Mutating a minibinder against a DUF234 domain-containing protein

The target is a DUF234 domain-containing protein from a Methanophagales archaeon.

Target sequence, possibly a single domain: MPDDFRACRNHPKNNAFIGLAFEEIAAEFLRNNYRVGKWWHKDTEIDLVGVRKGEVAFFEVKWRDMGYGDAIKVLQRLEEKAEAVELKGKRSYGVIARKIEGKEKLRDYPVYDLSNLSERNHKISRD

Starting binder sequence: MKFEDLSKEEKEFVRLFMLSVKYIKEFFESGSEESIEQGKEFWESMYDIFKKYFEKNPNAKEVGLEKMKKLLQ

Predicted structure:
């Protein structure tokens, strides 16, 4: 495993952050299709990185509701941060959040919210 | 009905359900007012997802609720 890639770490038991708990739920959801870990280097962090044959998928995980504009800003920043990642494969960039308005406008990105967690047939796109 | 008898899809969802229940339990057991409020928020947000899936998948419901009962003992 690369030095900057490792499995998602657990939240401290006695003062759990709901965002970190949700991050673990998102990681488990993604593990249906990817080997999942977290990436960081110095002061830069990517919440989840999924790897499978020929593909590297980057995700930011947010315990909040967001609209289309917020999601695009998150995706743009994620793409910038991922430039430092040296993992090989076809890259994709996505968001997992509590609720995402305007998901149909984000068809080129793997975006998920809580409604997707109950849906088995949700596509994690390839060509 | 046992967990190993579920379909792959059902097993995947039951794992998500159990992980969610584990965190909800931890939030309530922490003892702080802030953590209890986070537990309520997390449960309320996730409840519809659990209900929706288990209504369509009764075998998964049976297994999930039994596992939850044991976890919460």
């Amino acid at each position: 495993m690369p030095d900057d890639f490792r499995a998602c770490r657990n939240h401290p038991k006695n003062n759990a952050f709901i965002g970190l708990a949700f991050e673990e739920i998102a990681a488990e959801f993604l593990r249906n299709n990817y080997r999942v870990g977290k990436w960081w280097h110095k002061d830069t962090e990517i919440d989840l990185v999924g790897v499978r044959k020929g593909e590297v998928a980057f995700f930011e995980v947010k315990w909040r509701d967001m609209g289309y504009g917020d999601a695009i800003k998150v995706l743009q920043r994620l793409e910038e941060k991922a430039e430092a990642v040296e993992l090989k494969g076809k890259r994709s960039y996505g968001v997992i959040a509590r609720k995402i308005e305007g998901k149909e406008k984000l068809r080129d990105y793997p975006v998920y919210d809580l409604s997707n967690l109950s849906e088995r047939n949700h596509k994690i796109s390839r060509d | 009905m046992k967990f190993e008898d579920l379909s792959k899809e059902e097993k995947e969802f039951v794992r998500l359900f159990m992980l969610s229940v584990k965190y909800i339990k931890e939030f309530f057991e922490s003892g702080s007012e802030e953590s209890i409020e986070q537990g309520k928020e997390f449960w309320e947000s996730m409840y519809d997802i659990f209900k929706k899936y288990f209504e369509k998948n009764p075998n998964a419901k049976e297994v999930g609720l039994e596992k939850m009962k044991k976890l919460l003992q």

All structures and binding effects described here are predicted by computation rather than measured in a laboratory.

The first candidate applies R15Q/F42L to the starting binder, our initial reference. Binder Arg15 grazes target Glu28, while binder Phe42 rests against target Ile18 and Trp63. Predicted affinity decreases sharply. No reliable binding mode emerges, possibly because leucine cannot fill the ring's space, though either mutation could be responsible.

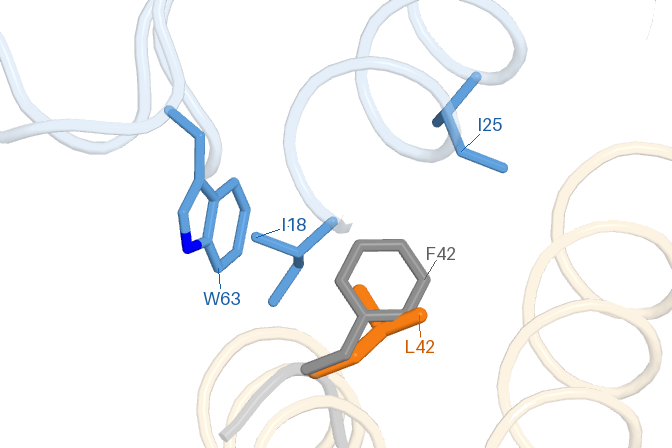
F42L overlaid on the reference pose, with the old side chain gray, the new one orange, and target Ile18, Ile25 and Trp63 blue. The close-ups each come from a single predicted structure, whose polar contacts are dashed; the text follows the consensus of the predictions, so the two can differ.

Y53L replaces a tyrosine in the binder's second helix that lies against target Ser118. This candidate scores far below the reference. Leucine still reaches Ser118, but binder Ile49 loses target Leu117, so the ring may support the packing around it.

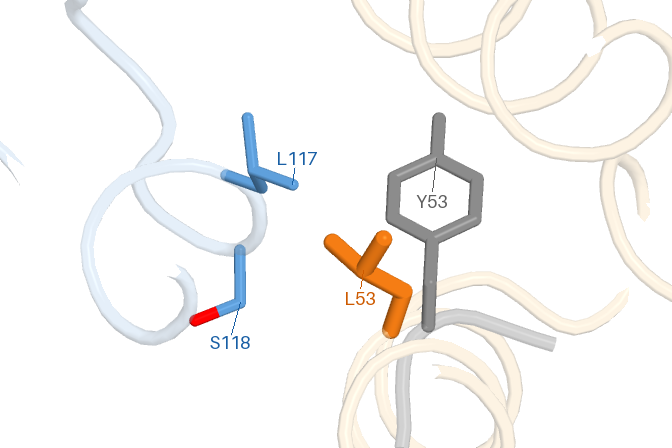
Y53L beside target Leu117 and Ser118.

F42Y adds a hydroxyl to the binder ring that meets target Ile18 and Trp63. Predicted binding is much weaker. The binder cannot be placed with confidence, suggesting that this hydrophobic site fits phenylalanine closely and accommodates an added polar group poorly.

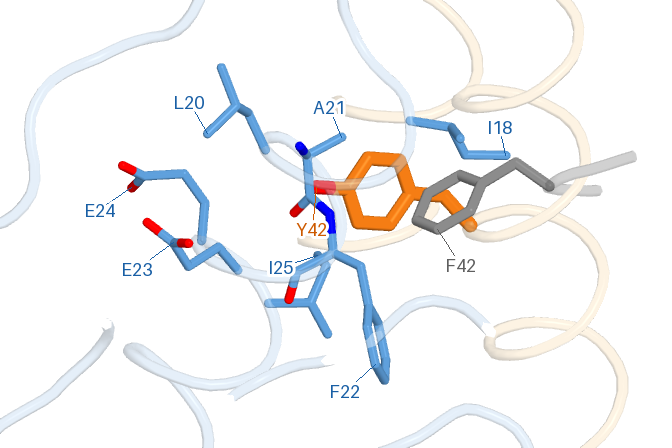
F42Y overlaid on the reference pose, near target Ile18, Ala21, Phe22 and Ile25.

L16E/L19R/Y23M/I49V involves two binder helices. Leu16, Leu19 and Tyr23 in the first cover target Ala21, Glu24, Ile25, Glu28 and Phe29, while Ile49 in the second meets target Leu114, Leu117 and Ser118. The candidate is far inferior by the score. No dependable complex is modelled, plausibly because charges are costly to bury where leucines sat.

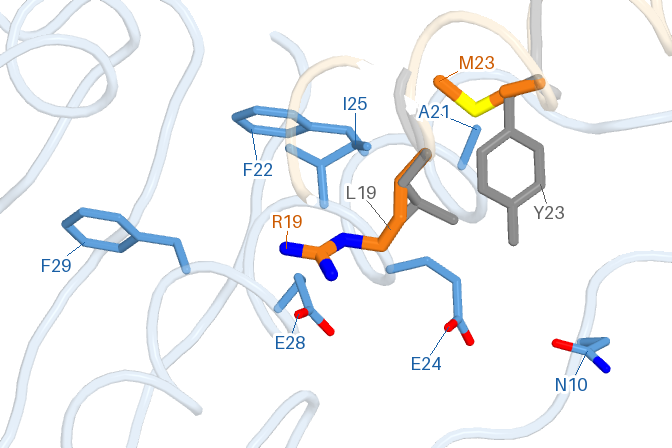
Y23M and L19R overlaid on the reference pose, near target Ala21, Glu24, Ile25 and Glu28.

L16I/S45A changes the binder leucine touching target Ile25, Glu28 and Phe29, and the serine touching target Trp63. Predicted affinity increases, and this becomes the reference. Binder Ile16 keeps Glu28 and Phe29, Ala45 keeps Trp63, and Arg15 now leans on Glu28. Alanine favors helices and may suit the tryptophan ring better than polar serine, but neither mutation is tested alone.

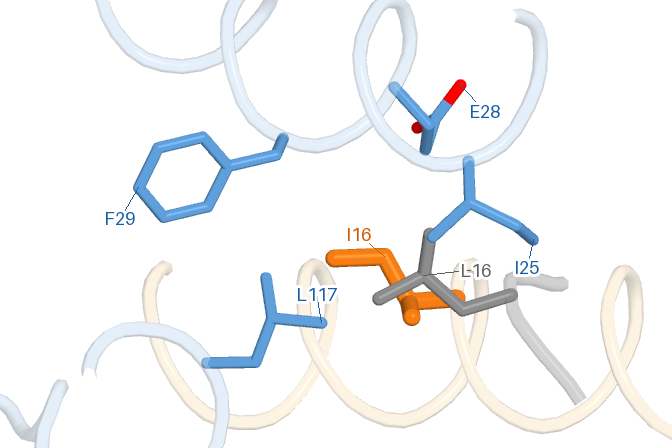
L16I among target Ile25, Glu28, Phe29 and Leu117.

Y23P puts proline in the binder's first helix, where tyrosine contacts target Ala21 and Glu24. A large decrease in predicted affinity follows. The binder shifts: its Pro23 meets target Phe17 and Ala21, and its Ile16 gains target Ile25, but its Glu9 and Phe13 lose target Arg120, Asn121 and Leu117. Proline cannot donate a backbone hydrogen bond and probably distorts the helix.

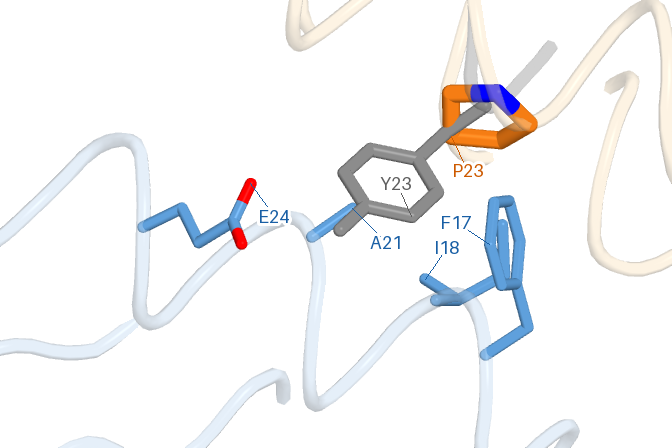
Y23P with target Phe17, Ile18, Ala21 and Glu24.

E34K reverses the charge of a second-helix binder residue with no persistent target contact. The score is essentially unchanged, and the reference stays. Lysine only brushes target Asn15, so charge appears to matter little at this edge.

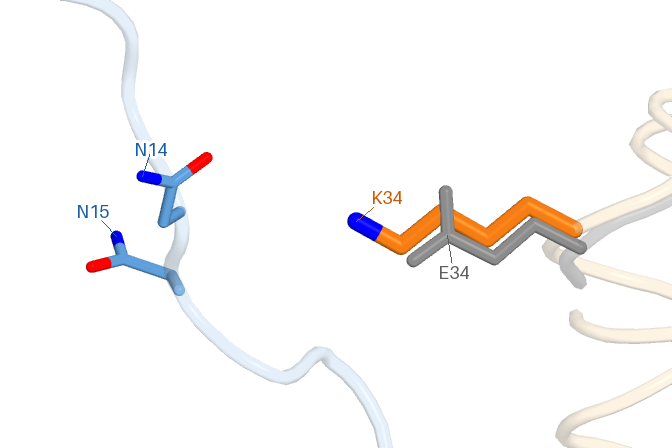
E34K near target Asn14 and Asn15.

F42I/M46F moves an aromatic ring one turn along the binder's second helix. The original phenylalanine contacts target Ile18 and Trp63, and the methionine contacts target Leu114. Predicted binding is far weaker. Binder Phe46 reaches target Phe22, Ile25, Trp63, Leu114 and Leu117, and binder Tyr23 gains a hydrogen bond to target Glu24. However, binder Ile42 loses Trp63, and binder Glu9 and Phe13 also lose contacts. Extensive local packing may come at the expense of the overall fit.

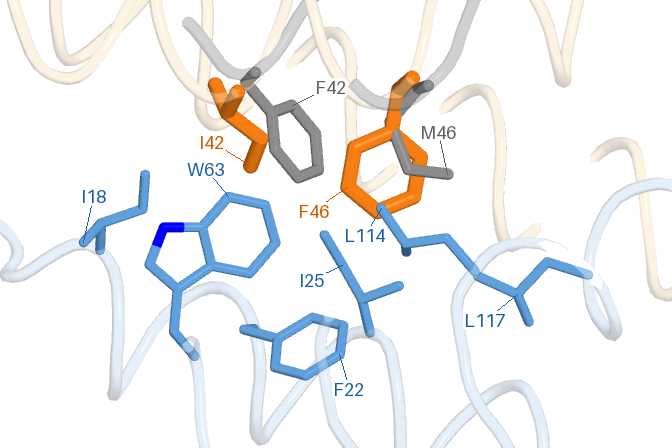
M46F and F42I among target Ile18, Phe22, Ile25, Trp63, Leu114 and Leu117.

In R15F/F27Q, the binder exchanges an arginine lying on target Glu28 and a phenylalanine covering target Phe17, Ile18 and Ala21. The pair scores far below the reference. Its placement is uncertain, perhaps because polar glutamine is a poor cover for that hydrophobic patch.

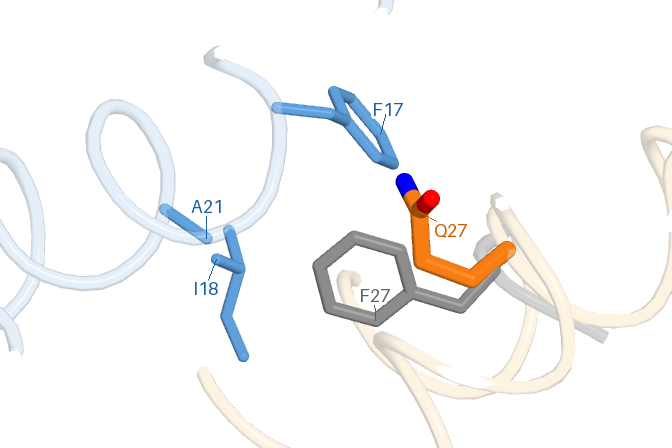
F27Q overlaid on the reference pose, facing target Phe17, Ile18 and Ala21.

E9L/Q38M/E41L/F42L makes several polar positions hydrophobic. Binder Glu9 touches target Arg120 and hydrogen-bonds to the target backbone at Asn121, as binder Gln38 does at Ile18. Binder Glu41 hydrogen-bonds to target Trp63 and forms a salt bridge with target Arg98, while binder Phe42 contacts Ile18 and Trp63. Predicted affinity decreases greatly. No convincing pose remains, which could reflect side chains unable to hydrogen-bond, the missing ring, or both.

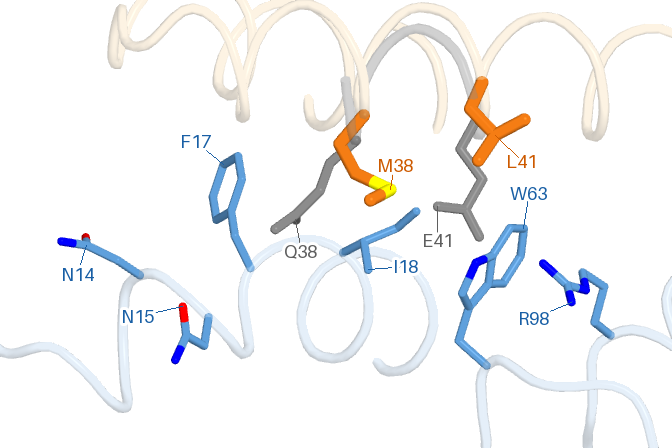
E41L and Q38M overlaid on the reference pose, near target Ile18, Trp63 and Arg98.

E9D/S32N/E34I/S35A shortens the binder glutamate next to target Arg120 and Asn121. It also changes a loop residue and two early second-helix residues, none in sustained contact with the target. Predicted binding is stronger, and all four mutations enter the reference. Binder Asp9 only skims Asn121, but binder Asn32, Ile34 and Ala35 gather around target Phe17, whose backbone now hydrogen-bonds to binder Gln38. Binder Lys8 and Glu12 gain contacts with target Asn32 and Phe29, respectively. Nonpolar cover for Phe17 is a plausible explanation, though individual contributions cannot be separated.

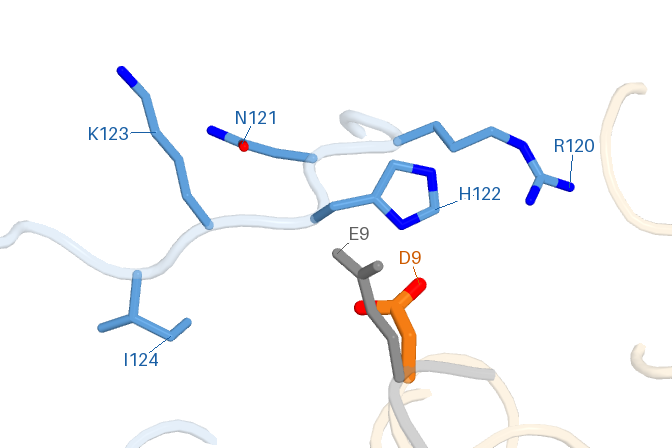
E9D beside target Arg120 and Asn121.

K8Y/L19I/F27H/F42M spans much of the interface. Binder Lys8 hydrogen-bonds to the backbone of target Asn32, binder Leu19 meets target Ile25 and Glu28, and the two phenylalanines together cover target Phe17, Ile18, Ala21 and Trp63. By the score, the result is far inferior. It has no well-defined pose, and replacing both hydrophobic rings is a likely contributor.

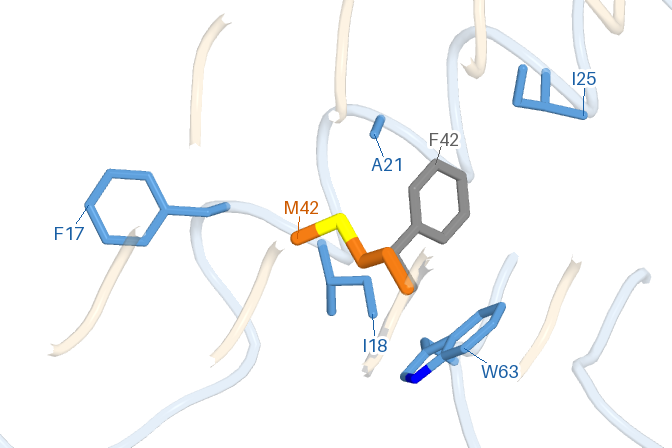
F42M overlaid on the reference pose, near target Ile18, Ala21 and Trp63.

K8Q/R15E/F42W/K52Y alters the same binder Lys8 and Phe42, along with Arg15, now salt-bridged to target Glu28, and Lys52, which grazes target Ser118. Predicted affinity decreases steeply. The binder adopts a different pose, with its Trp42 on target Glu24, Ile25 and Glu28, and its Glu15 pairing with target Arg98 and touching Leu114. Its Gln8 and Tyr52 make little or no contact. Repulsion from Glu28 and an oversized ring may both disfavor the earlier arrangement.

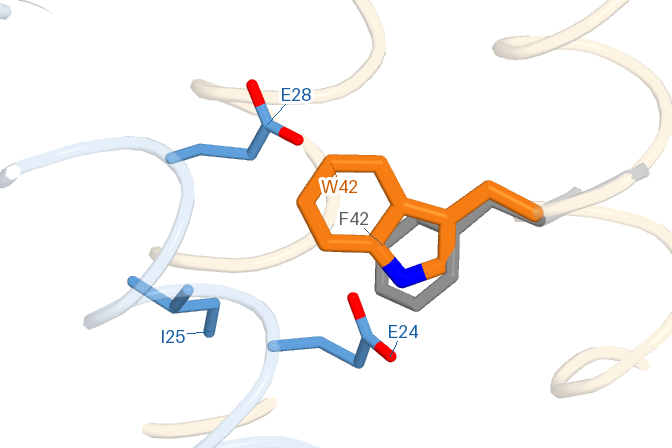
F42W near target Glu24, Ile25 and Glu28, with the reference binder overlaid on the new pose.

I16L/F27Y/A35E/A45S restores two starting residues and introduces two new ones. Binder Ile16 contacts target Ile25, Glu28 and Phe29, binder Phe27 and Ala35 share target Phe17, and binder Ala45 touches target Trp63. The candidate scores far below the reference. It binds in another orientation, with its Leu16 on target Ile18, Phe22, Ile25 and Trp63, its Tyr27 hydrogen-bonded to Glu28, and its Glu35 and Ser45 largely disengaged. Added polarity around Phe17 may drive the rearrangement.

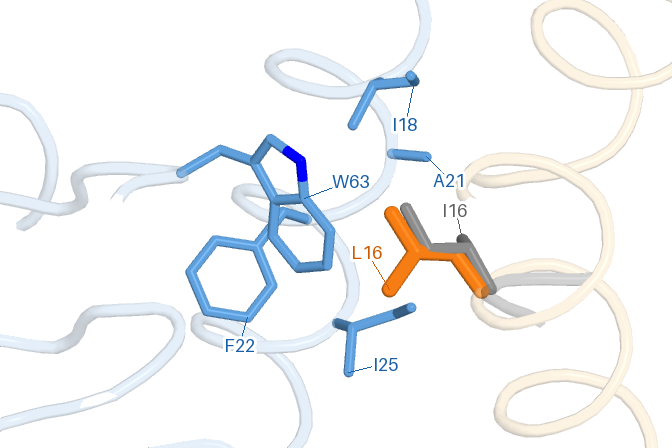
I16L near target Ile18, Phe22, Ile25 and Trp63, with the reference binder overlaid on the new pose.

I16V/N57D trims the binder isoleucine resting on target Ile25, Glu28 and Phe29, and charges a loop residue with no regular target contact. Much weaker binding is predicted. Valine retains only Ile25, and binder Asp57 stays unengaged, although binder Asp9 gains a salt bridge to target Arg120. Valine may be too short for this site, but an effect of N57D cannot be excluded.

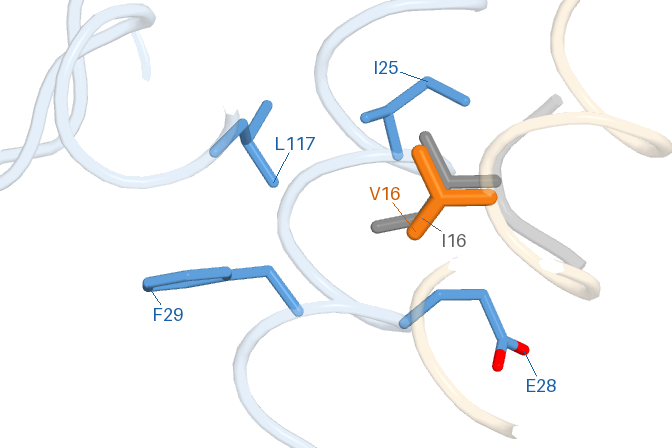
I16V with target Ile25, Glu28, Phe29 and Leu117.

L19G/S20I/F27D/I49W changes binder Leu19 and Ser20, which touch target Ile25 firmly and faintly, respectively. It also replaces binder Phe27 on the target's Phe17 patch and binder Ile49 on target Leu114, Leu117 and Ser118. Predicted affinity decreases by a wide margin. With no trustworthy pose, possible causes include a helix loosened by glycine, a charge against hydrophobic surface, and crowding by tryptophan.

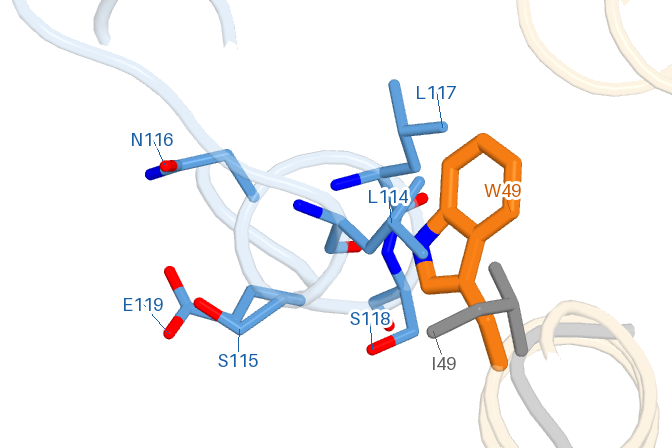
I49W overlaid on the reference pose, near target Leu114, Leu117 and Ser118.

K8E/A35D places acids where binder Lys8 bonds to the backbone of target Asn32 and binder Ala35 meets target Phe17. This candidate scores below the reference. Glutamate, unable to donate that hydrogen bond, hardly reaches Asn32. Aspartate still touches Phe17, but binder Ile34 and Gln38 lose it, suggesting that charge unsettles this cluster.

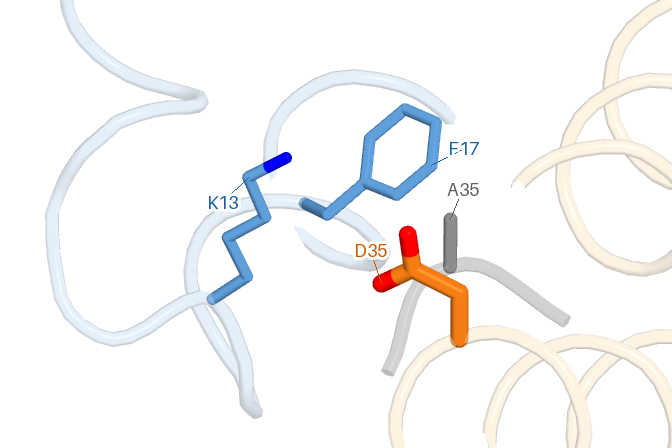
A35D beside target Lys13 and Phe17.

E12N substitutes a shorter, neutral side chain for the binder glutamate that touches target Phe29 and hydrogen-bonds to target Asn32. Predicted affinity increases, making this the new reference. Asparagine stays against Asn32 and hydrogen-bonds to target Arg120 and the backbone of target Glu28, while binder Arg15 loses its salt bridge to Glu28. An amide can both donate and accept hydrogen bonds, which probably suits this site better than a carboxylate.

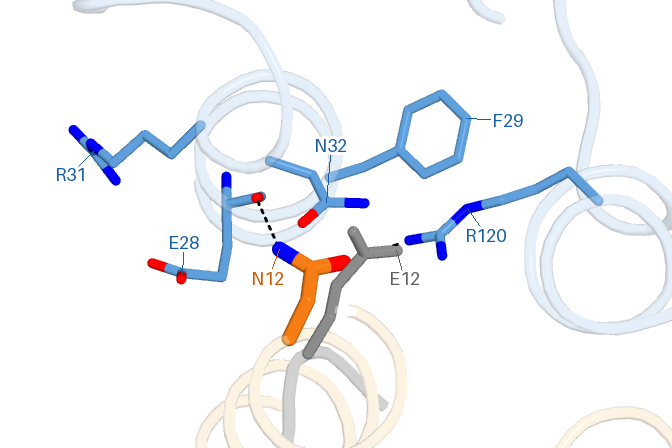
E12N among target Glu28, Phe29, Asn32 and Arg120.

N12F/L19Q/A35L/K56E replaces that hydrogen-bonding asparagine, along with binder Leu19 on target Ile25 and Glu28, binder Ala35 on target Phe17, and the unengaged binder Lys56. Predicted binding is far weaker. Binder Phe12 lies on target Phe29 and Asn32 without the hydrogen bonds. The binder's Gln19 keeps only Ile25, its Leu35 keeps Phe17, its Glu56 brushes target Arg120, and its Lys8 and Phe13 lose contacts. Lost polar bonds and poorer first-helix packing probably both contribute.

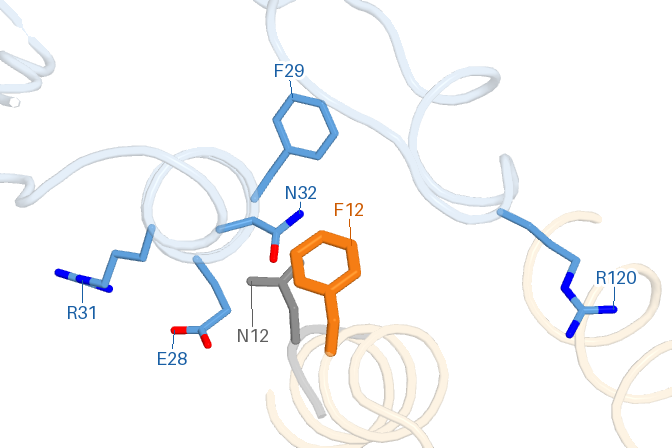
N12F among target Glu28, Phe29, Asn32 and Arg120.

The best design overall is the E12N candidate, which carries E9D/E12N/L16I/S32N/E34I/S35A/S45A. It scores far above the starting binder, and its interface is predicted with confidence.

Final binder sequence: MKFEDLSKDEKNFVRIFMLSVKYIKEFFESGNEIAIEQGKEFWEAMYDIFKKYFEKNPNAKEVGLEKMKKLLQ

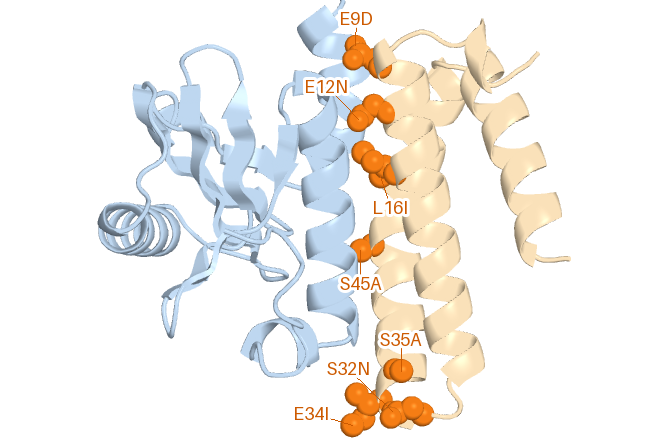
The final complex, with the target pale blue, the binder pale orange, and side chains that differ from the start as orange spheres.

Against this target, the predictions favor a closely fitted hydrophobic center. Binder Phe42 sits on target Ile18, Ala21 and Trp63, and every candidate replacing it scores far lower, although only F42Y tests it alone. Binder Ile16 and Leu19 supply aliphatic bulk around target Ile25, while binder Met46, Ile49 and the aromatic Tyr53 cover the target's Leu114 to Ser118 stretch. Target Phe17 appears to prefer nonpolar neighbors, here binder Phe27, Ile34 and Ala35, and the small binder Ala45 fits beside Trp63.

Around that center, the predictions favor specific polar partners: binder Asn12 for target Arg120 and the Glu28 backbone, binder Lys8 and Asp9 near target Asn32, binder Tyr23 for target Glu24, binder Gln38 for the target backbone at Phe17 and Ile18, and binder Glu41 for target Trp63 and Arg98. Single mutations argue against proline at binder position 23, tyrosine at 42 and leucine at 53. Combined mutations suggest, less directly, avoiding smaller or polar side chains at 16 and 19, polar groups at 27, and acids at 35.